The target is a DUF222 domain-containing protein from Actinomycetes.

Target sequence: MPGAGYPEDAPLEDTMSTRADHGHELIPRPEPTPEALRAALAVVAPGRLTEMRAGKDEAFAKAVQWQSLSPVQSWVLLWARDIEIARRPDLSTRYVRARADLEHEDPLIAESALRDLGAVLDEAMNV

Starting minibinder sequence: SKRLIKLILKFLKERIEEFGVDIDPEDLEEELEENAGGNTEDLIDAYNDLFFIILLAYRRRRRRQ

The two are predicted to dock like this:
Amino acid sequence: MPGAGYPEDAPLEDTMSTRADHGHELIPRPEPTPEALRAALAVVAPGRLTEMRAGKDEAFAKAVQWQSLSPVQSWVLLWARDIEIARRPDLSTRYVRARADLEHEDPLIAESALRDLGAVLDEAMNV
Amino acid sequence: SKRLIKLILKFLKERIEEFGVDIDPEDLEEELEENAGGNTEDLIDAYNDLFFIILLAYRRRRRRQ
């Protein structure tokens, strides 16, 4: 008896109802390599280039010290996440709004802001 | 503020439980309290770093399953 819902789902993929304003990206998603990530960051958030370079130097130093690629892999994933947020206005807008609400005097709004911030971070990593 | 620290701890502990990751909640508390004398920016940076660690643990757990 569960088959009654299937045919009604198909008509909603007609193209006239779709708005493209939620799918915009400022640049394509970069390859997860140091050089591609740096190039992307230079476009979407050049003010963070010094931070990225310092983090890269630290990650490679730890990799040598610990004889492990894990710090470098983490550095790549971290910056891929932040670039995903920066390159997608839908994510960056949500991040900025949530961040502004974290100090709201109403604890329910501050708690909701934490959830929103976490949701943005999670979505940006889930690529 | 101490209120923001408590909210962050509550949220992160809930995500550890939700994702089933093997992260000691008391380590989170220690890290946040080390940043407690900082401004809101330092607390947000700590939140982002700790949530990143939780999400990394979750992704690695899912990949092996």
């Amino acid at each position: 008896m569960p088959g009654a819902g299937y045919p009604e789902d198909a008509p909603l993929e007609d193209t006239m109802s779709t708005r493209a304003d939620h799918g915009h990206e400022l640049i394509p998603r970069p390859e997860p390599t140091p050089e591609a990530l740096r190039a992307a960051l230079a476009v979407v958030a050049p003010g963070r280039l010094t931070e990225m370079r310092a983090g890269k130097d630290e990650a490679f130093a730890k990799a040598v010290q610990w004889q492990s690629l894990s710090p470098v892999q983490s550095w790549v994933l971290l910056w891929a996440r932040d670039i995903e947020i920066a390159r997608r206005p839908d994510l960056s807008t949500r991040y900025v709004r949530a961040r502004a609400d974290l100090e709201h005097e109403d604890p329910l709004i501050a708690e909701s802001a934490l959830r929103d911030l976490g949701a943005v971070l999670d979505e940006a990593m889930n690529v | 503020s101490k209120r923001l620290i408590k909210l962050i701890l509550k949220f992160l502990k809930e995500r550890i439980e939700e994702f089933g990751v093997d992260i000691d909640p008391e380590d989170l508390e220690e890290e946040l309290e080390e940043n407690a004398g900082g401004n809101t920016e330092d607390l947000i940076d700590a939140y982002n770093d700790l949530f990143f660690i939780i999400l990394l643990a979750y992704r690695r757990r899912r990949r092996r399953q």

Nothing here has been measured: all structures and all effects on binding are computed predictions.

The first round makes the substitutions E41->W and I44->Q in the binder's third helix, and the variant is predicted to bind worse than its parent, the starting design. E41 forms a salt bridge with the target's R99, a residue that tryptophan only grazes. I44 lies against the target's R99 and L102; glutamine stays there and adds hydrogen bonds to R99, including to its backbone. The new bonds may not repay the cost of putting a polar amide beside a leucine, though the change at position 41 could also be responsible. The parent is kept.

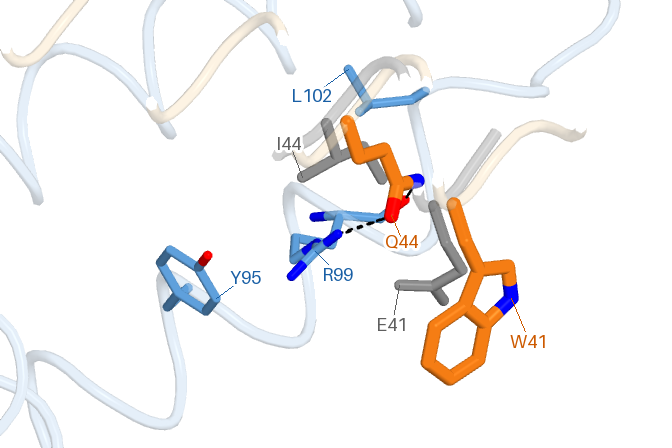
I44->Q and E41->W beside target residues Y95, R99 and L102, with old side chains in gray, new ones in orange and the target's residues in blue. Only one of the repeated predictions is pictured each time, with dashes for its possible hydrogen bonds; some don't hold up in repeat predictions, and the text doesn't count them.

Round two tries R3->M, near the start of the binder's first helix, and predicted binding is stronger. The arginine donates hydrogen bonds to the target's backbone at H104 and E105, whereas methionine rests on the target's P107. A flexible nonpolar side chain suits a proline ring, and may offer more than exposed hydrogen bonds that must compete with water. Elsewhere, the binder's D45 gains a salt bridge to target R99, and its T40 loses a hydrogen bond to target E103. The improvement belongs to this one substitution, although it may act partly through those shifts. The M3 design becomes the parent.

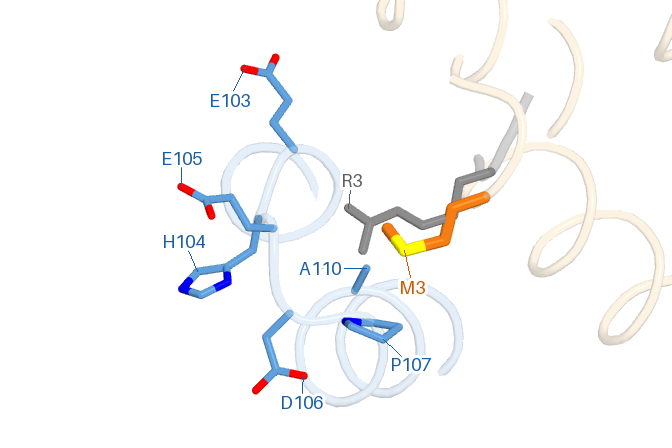
R3->M with the target's stretch from E103 to P107, and A110.

In round three, F52->L and R60->H are made together in the third helix. The variant ranks far worse. F52 spreads its ring across the target's S74, L77, L78 and M125, while leucine keeps only L78 and M125. R60 merely brushes target S70 and S74, and histidine makes no lasting contact. Since position 60 has so little to lose, the likelier cause is at 52, where a smaller side chain covers a broad, mostly nonpolar patch incompletely. Both substitutions are dropped.

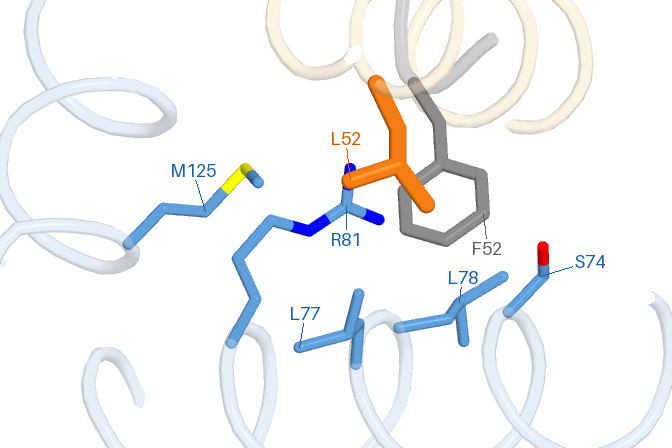
F52->L among the target's S74, L77, L78, R81 and M125.

Round four pairs Y47->F with F51->H, in the middle of the same helix, and the combination is expected to enhance affinity. Y47 lies on the target's L114 and L117 and hydrogen-bonds to the backbone at L114 and G118. Phenylalanine gives up the hydroxyl but keeps both leucine contacts. F51 sits against target G118 and L121; histidine retains L121 and adds a hydrogen bond to target D122. The binder's R15 also forms a salt bridge with D122, and its L55 trades contact with that aspartate for target V127.

A plausible reading is that each ring now matches its surroundings, with a nonpolar one among leucines and a polar one beside a carboxylate. Neither substitution is tested alone, so the credit is shared, and both enter the parent.

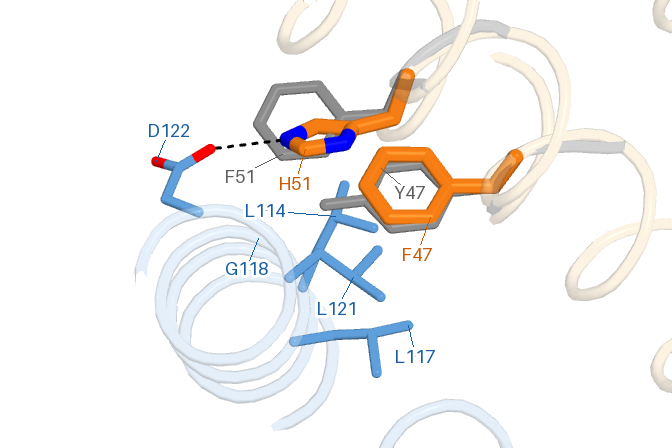
Y47->F and F51->H along the target helix bearing L114, L117, G118, L121 and D122.

With F11->L in the first helix and D45->E in the third, round five leaves predicted binding about where it was. Leucine touches the same target residues as F11, namely L114 and R115, so an aromatic ring does not seem essential there. Glutamate, despite having the same charge as D45, does not keep the salt bridge to target R99. Meanwhile, the binder's E14 pairs with target R115, its K10 comes near that same positive charge, and its F19 meets target V127. These gains and losses may offset one another, or may all be small. The parent stays as it is.

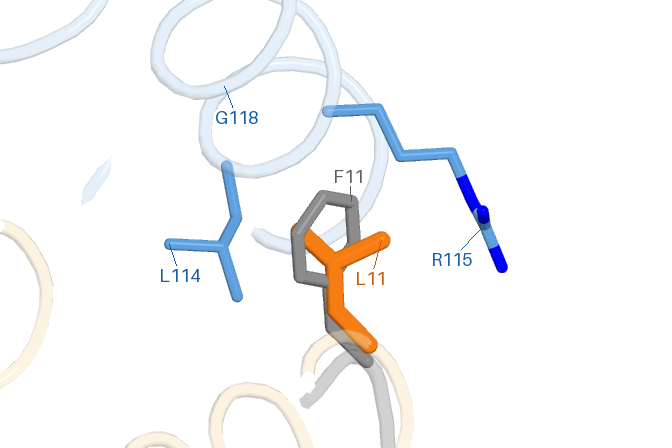
F11->L next to the target's L114, R115 and G118.

Round six tests D45->N alone, and the variant ranks about level with the parent. Asparagine is close to aspartate in shape but has no charge, and the salt bridge to target R99 disappears with nothing in its place. That bridge evidently adds little, as is common for ion pairs exposed to water. The parent keeps D45.

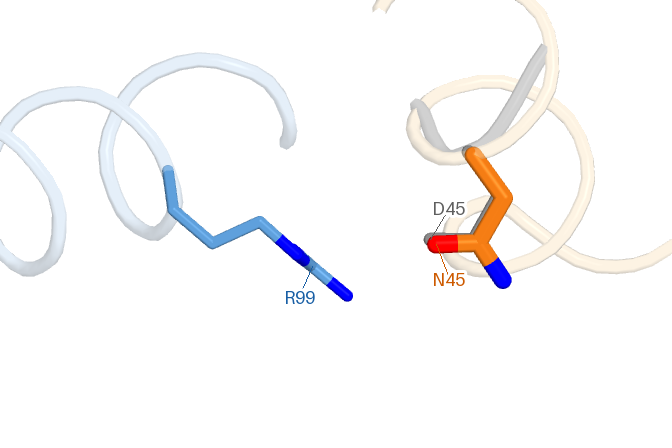
D45->N and the target's R99.

The substitutions of round seven are E41->K and Y58->F, both in the third helix. By the model, the variant is about as likely to bind as before. In this parent E41 has only a glancing contact with target R99, as does the lysine, which may be why reversing the charge goes unpenalized. Phenylalanine at 58 leans on target V127 just as tyrosine does, suggesting that this contact needs no hydroxyl. Neither change is adopted.

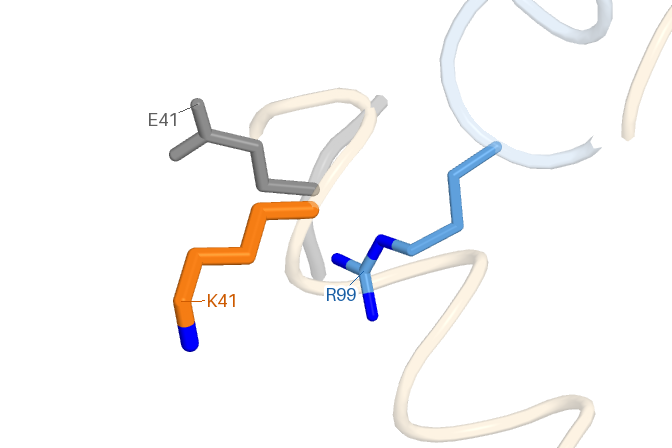
E41->K near the target's R99.

Round eight introduces F52->E and L56->M, a helical turn apart, and predicted binding is much weaker. Glutamate still touches the target's L78 and M125 and forms a salt bridge with its R81, but it loses the contacts of F52 with S74 and L77. Methionine at 56 settles against target L77, which the leucine only skims along with S74. Placing a carboxylate on a nonpolar surface is probably costly, even with an arginine nearby. As in round three, a second substitution clouds the attribution, but both large setbacks involve removing the F52 ring. The parent is unchanged.

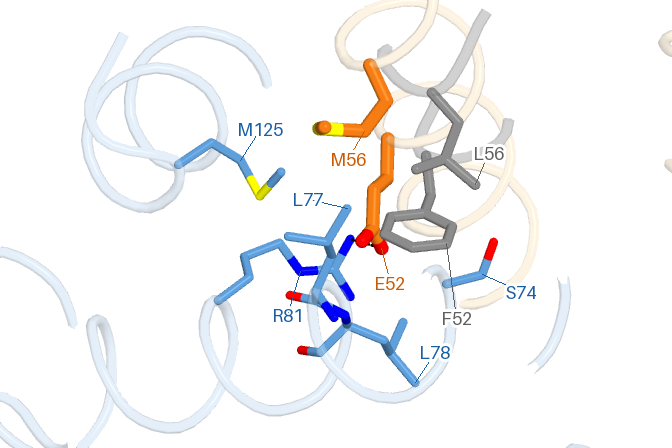
F52->E and L56->M facing target residues S74, L77, L78, R81 and M125.

In round nine, the single substitution R15->F in the first helix makes no clear difference to predicted affinity. The arginine's salt bridge to target D122 gives way to a faint contact from the ring, and the binder's L55 loses touch with target V127. Although both interactions arrived with the improvement in round four, neither appears necessary to sustain it. R15 remains in the parent.

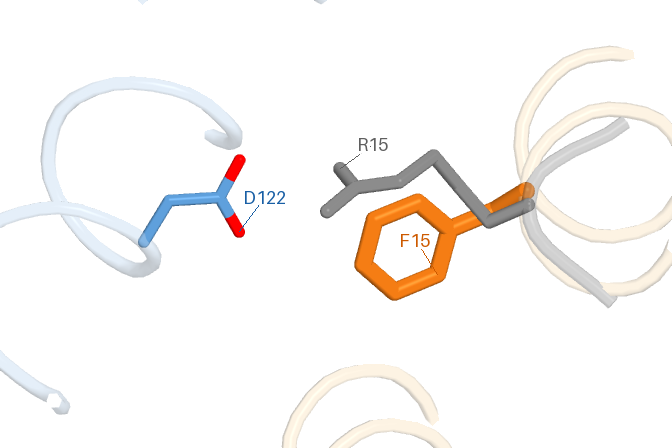
R15->F beside the target's D122.

Round ten neutralizes two acids of the third helix with E41->Q and D45->Q, and the ranking holds roughly steady. Q41 hydrogen-bonds to the target's R99 and E103, where E41 scarcely reaches R99. Q45 gives up the aspartate's salt bridge to R99, and farther along, the binder's R60 gains a hydrogen bond to target S74. Polar contacts around R99 seem to be exchangeable with little net effect. The variant is set aside.

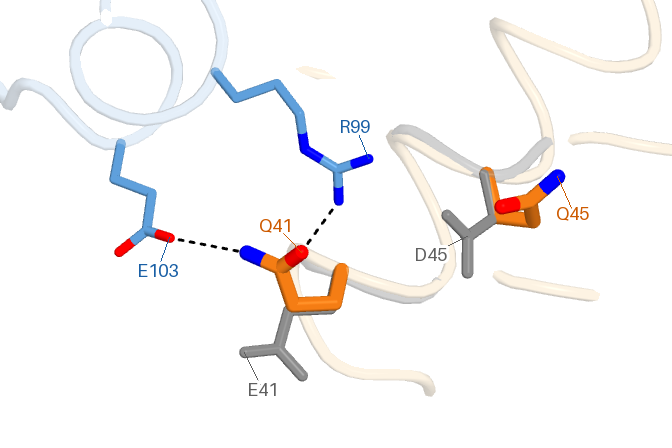
E41->Q and D45->Q with the target's R99 and E103.

Round eleven combines R15->V in the first helix with Y58->Q in the third, a pairing expected to reduce affinity. Valine loses the salt bridge to target D122, glutamine loses the tyrosine's contact with target V127, and the binder's L55 also comes away from V127. The bridge and the L55 contact both vanish without penalty in round nine, so suspicion falls on the missing ring at 58. Valine is also a poor helix former, however, and its share cannot be separated out. The parent stands.

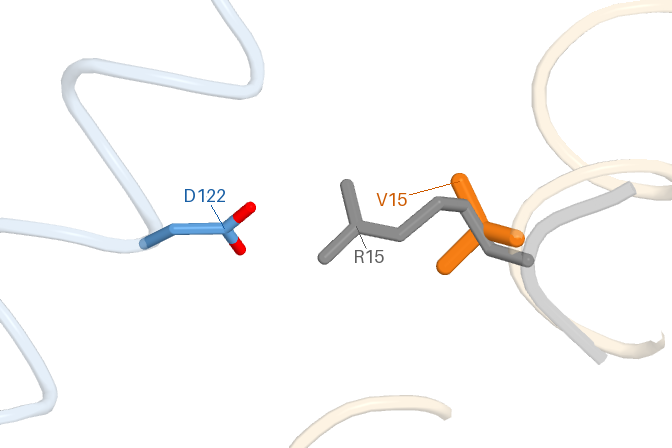
R15->V and the target's D122.

For round twelve, F11->Y in the first helix accompanies L55->T in the third. The resulting design is more likely to bind, by the model. Tyrosine keeps the phenylalanine's contacts with target L114 and R115, while threonine keeps the leucine's contact with target M125 and gives up V127. Elsewhere, the binder's L56 now rests on target L77, its E14 forms a salt bridge with target R115, and its K10 approaches that arginine's like charge.

The contacts do not readily explain the gain, since the same rearrangement around R115 brings no net benefit in round five. A smaller residue at 55 might let the helix settle differently, but neither substitution is isolated. Both pass into the new parent.

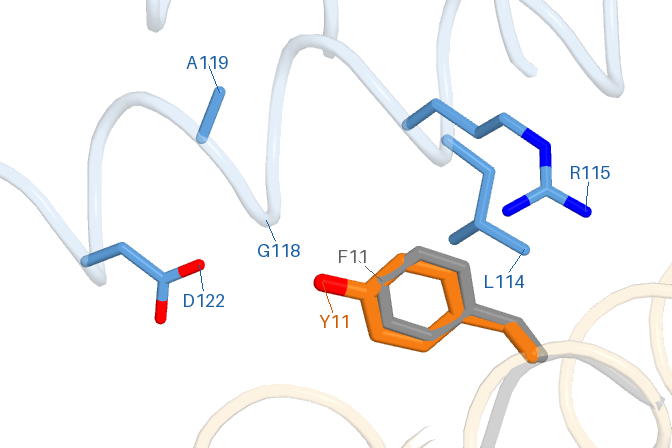
F11->Y with target residues L114, R115, G118, A119 and D122.

Round thirteen brings L56->V and R59->I to the far end of the third helix, and the design is predicted to bind about as well as its parent. Valine preserves the leucine's contact with target L77. R59 also lies against L77, whereas isoleucine turns to target V127. The binder's T55 reaches V127 too, and its R60 meets target S70 and hydrogen-bonds to the backbone there. This end of the helix seems able to find several comparable arrangements. The parent is retained.

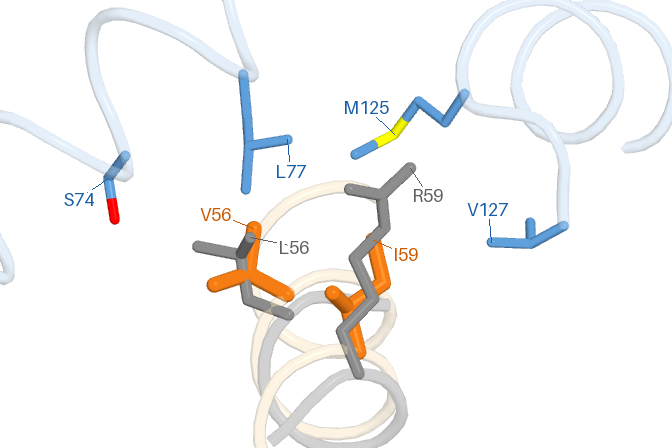
L56->V and R59->I near the target's S74, L77, M125 and V127.

Round fourteen makes K10->R in the first helix and G20->R in the loop that follows, with little change in rank. Arginine at 10 maintains the salt bridge to target E111 and avoids the lysine's close approach to target R115. Position 20 stays clear of the target with either residue, and the binder's L56 slips off target L77. Any relief from charge repulsion is apparently small or offset, and neither substitution is kept.

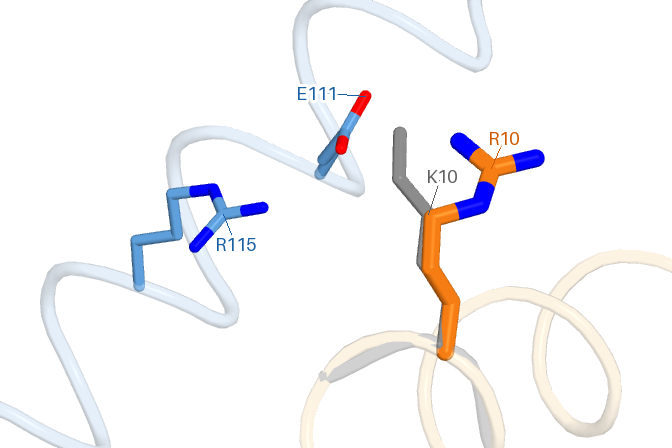
K10->R with the target's E111 and R115.

I23->V, in a binder loop, and N48->I, in the third helix, make up round fifteen. Predicted binding is essentially the same. Neither residue at 23 engages the target. N48 hydrogen-bonds to target Y95, and isoleucine replaces that bond with nonpolar contacts to Y95, L117 and L121, while the binder's F47 loses contact with target G118. The trade looks even, suggesting that position 48 can use either kind of chemistry. The parent carries on unaltered.

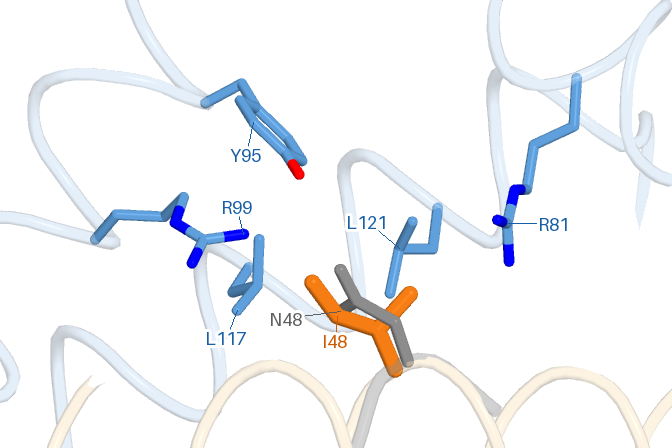
N48->I amid the target's R81, Y95, R99, L117 and L121.

In round sixteen, E17->K in the first helix joins L56->V in the third, and the variant is predicted to bind neither better nor worse. Position 17 has no stable partner on the target with either charge. Valine at 56 this time only brushes target S74, L77 and M125, in place of the leucine's firmer contact with L77. Together with round thirteen, this suggests that close packing at 56 is optional. Both changes are left behind.

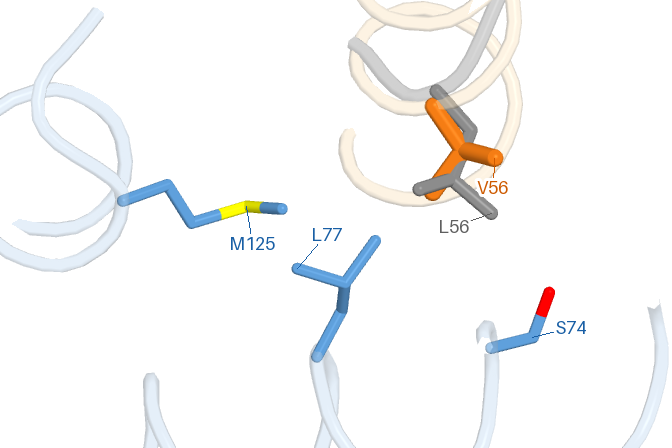
L56->V opposite the target's S74, L77 and M125.

Round seventeen applies L7->I in the first helix and R59->I in the third; expected affinity hardly moves. L7 touches the target's A110 and E111, and isoleucine keeps E111 while exchanging A110 for P107 and L114. I59 again leaves target L77 for V127, joined by the binder's T55. The binder's F47 and L56 lose contact with target G118 and L77, respectively. Packing appears to be redistributed without being improved, and the parent is not replaced.

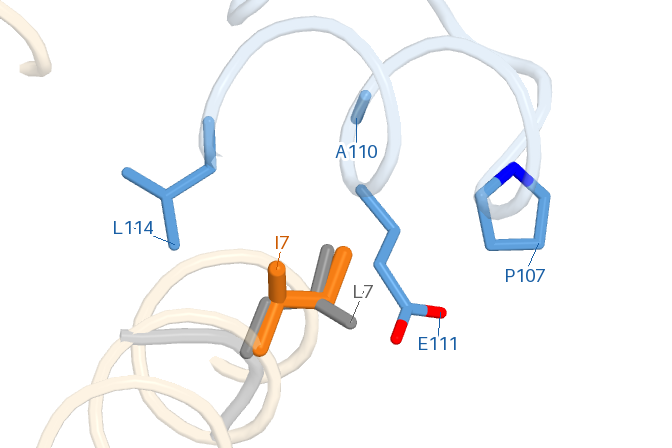
L7->I against target residues P107, A110, E111 and L114.

Round eighteen shortens two side chains, with I8->V in the first helix and D45->A in the third. The variant ranks much like the parent. Valine still reaches target L114, as I8 does. D45 is only loosely in touch with target R99 in this parent, so alanine has little to give up, in keeping with the tolerance of glutamate, asparagine and glutamine there. The parent is kept.

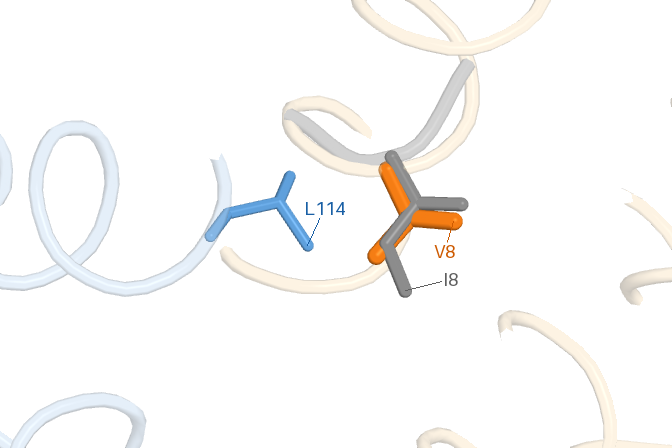
I8->V beside the target's L114.

The best design overall is the one from round twelve, carrying R3->M, F11->Y, Y47->F, F51->H and L55->T. It is predicted to bind far better than the starting design, and its interface is modelled with confidence.

Final sequence: SKMLIKLILKYLKERIEEFGVDIDPEDLEEELEENAGGNTEDLIDAFNDLHFIITLAYRRRRRRQ

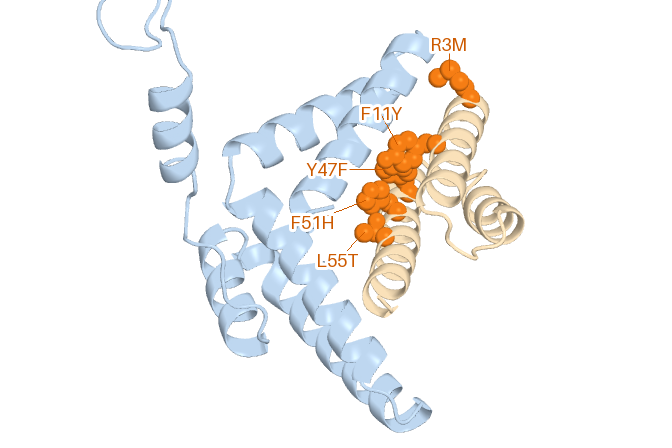
The whole final complex, with the target in pale blue, the binder in pale orange and the side chains that differ from the start as orange spheres.

Against this target, the predictions favor a binder whose third helix lays a row of well-matched side chains on a largely nonpolar surface. The strongest case is for phenylalanine at binder position 52, covering the target's S74, L77, L78 and M125. Phenylalanine at 47, on target L114 and L117, and histidine at 51, between target L121 and D122, are favored as a pair. Isoleucine at 44, against target R99 and L102, and an aromatic ring at 58, against target V127, appear worth keeping, though the evidence for each comes from paired substitutions. Position 48 accepts either a hydrogen-bonding or a nonpolar partner for target Y95.

On the binder's first helix, the predictions prefer methionine to arginine at 3, beside target P107, and accept different aliphatic residues at 7 and 8. Position 11 accommodates an aromatic ring or leucine against target L114 and R115, with tyrosine favored in combination with threonine at 55, next to target M125.

The changes to avoid are a smaller or charged residue at binder position 52 and, less certainly, glutamine at 44 or 58 and tryptophan at 41. Salt bridges to the target's R99 and D122 can be lost at little predicted cost, and extra polar contacts do not appear to make up for giving away a well-fitted nonpolar side chain.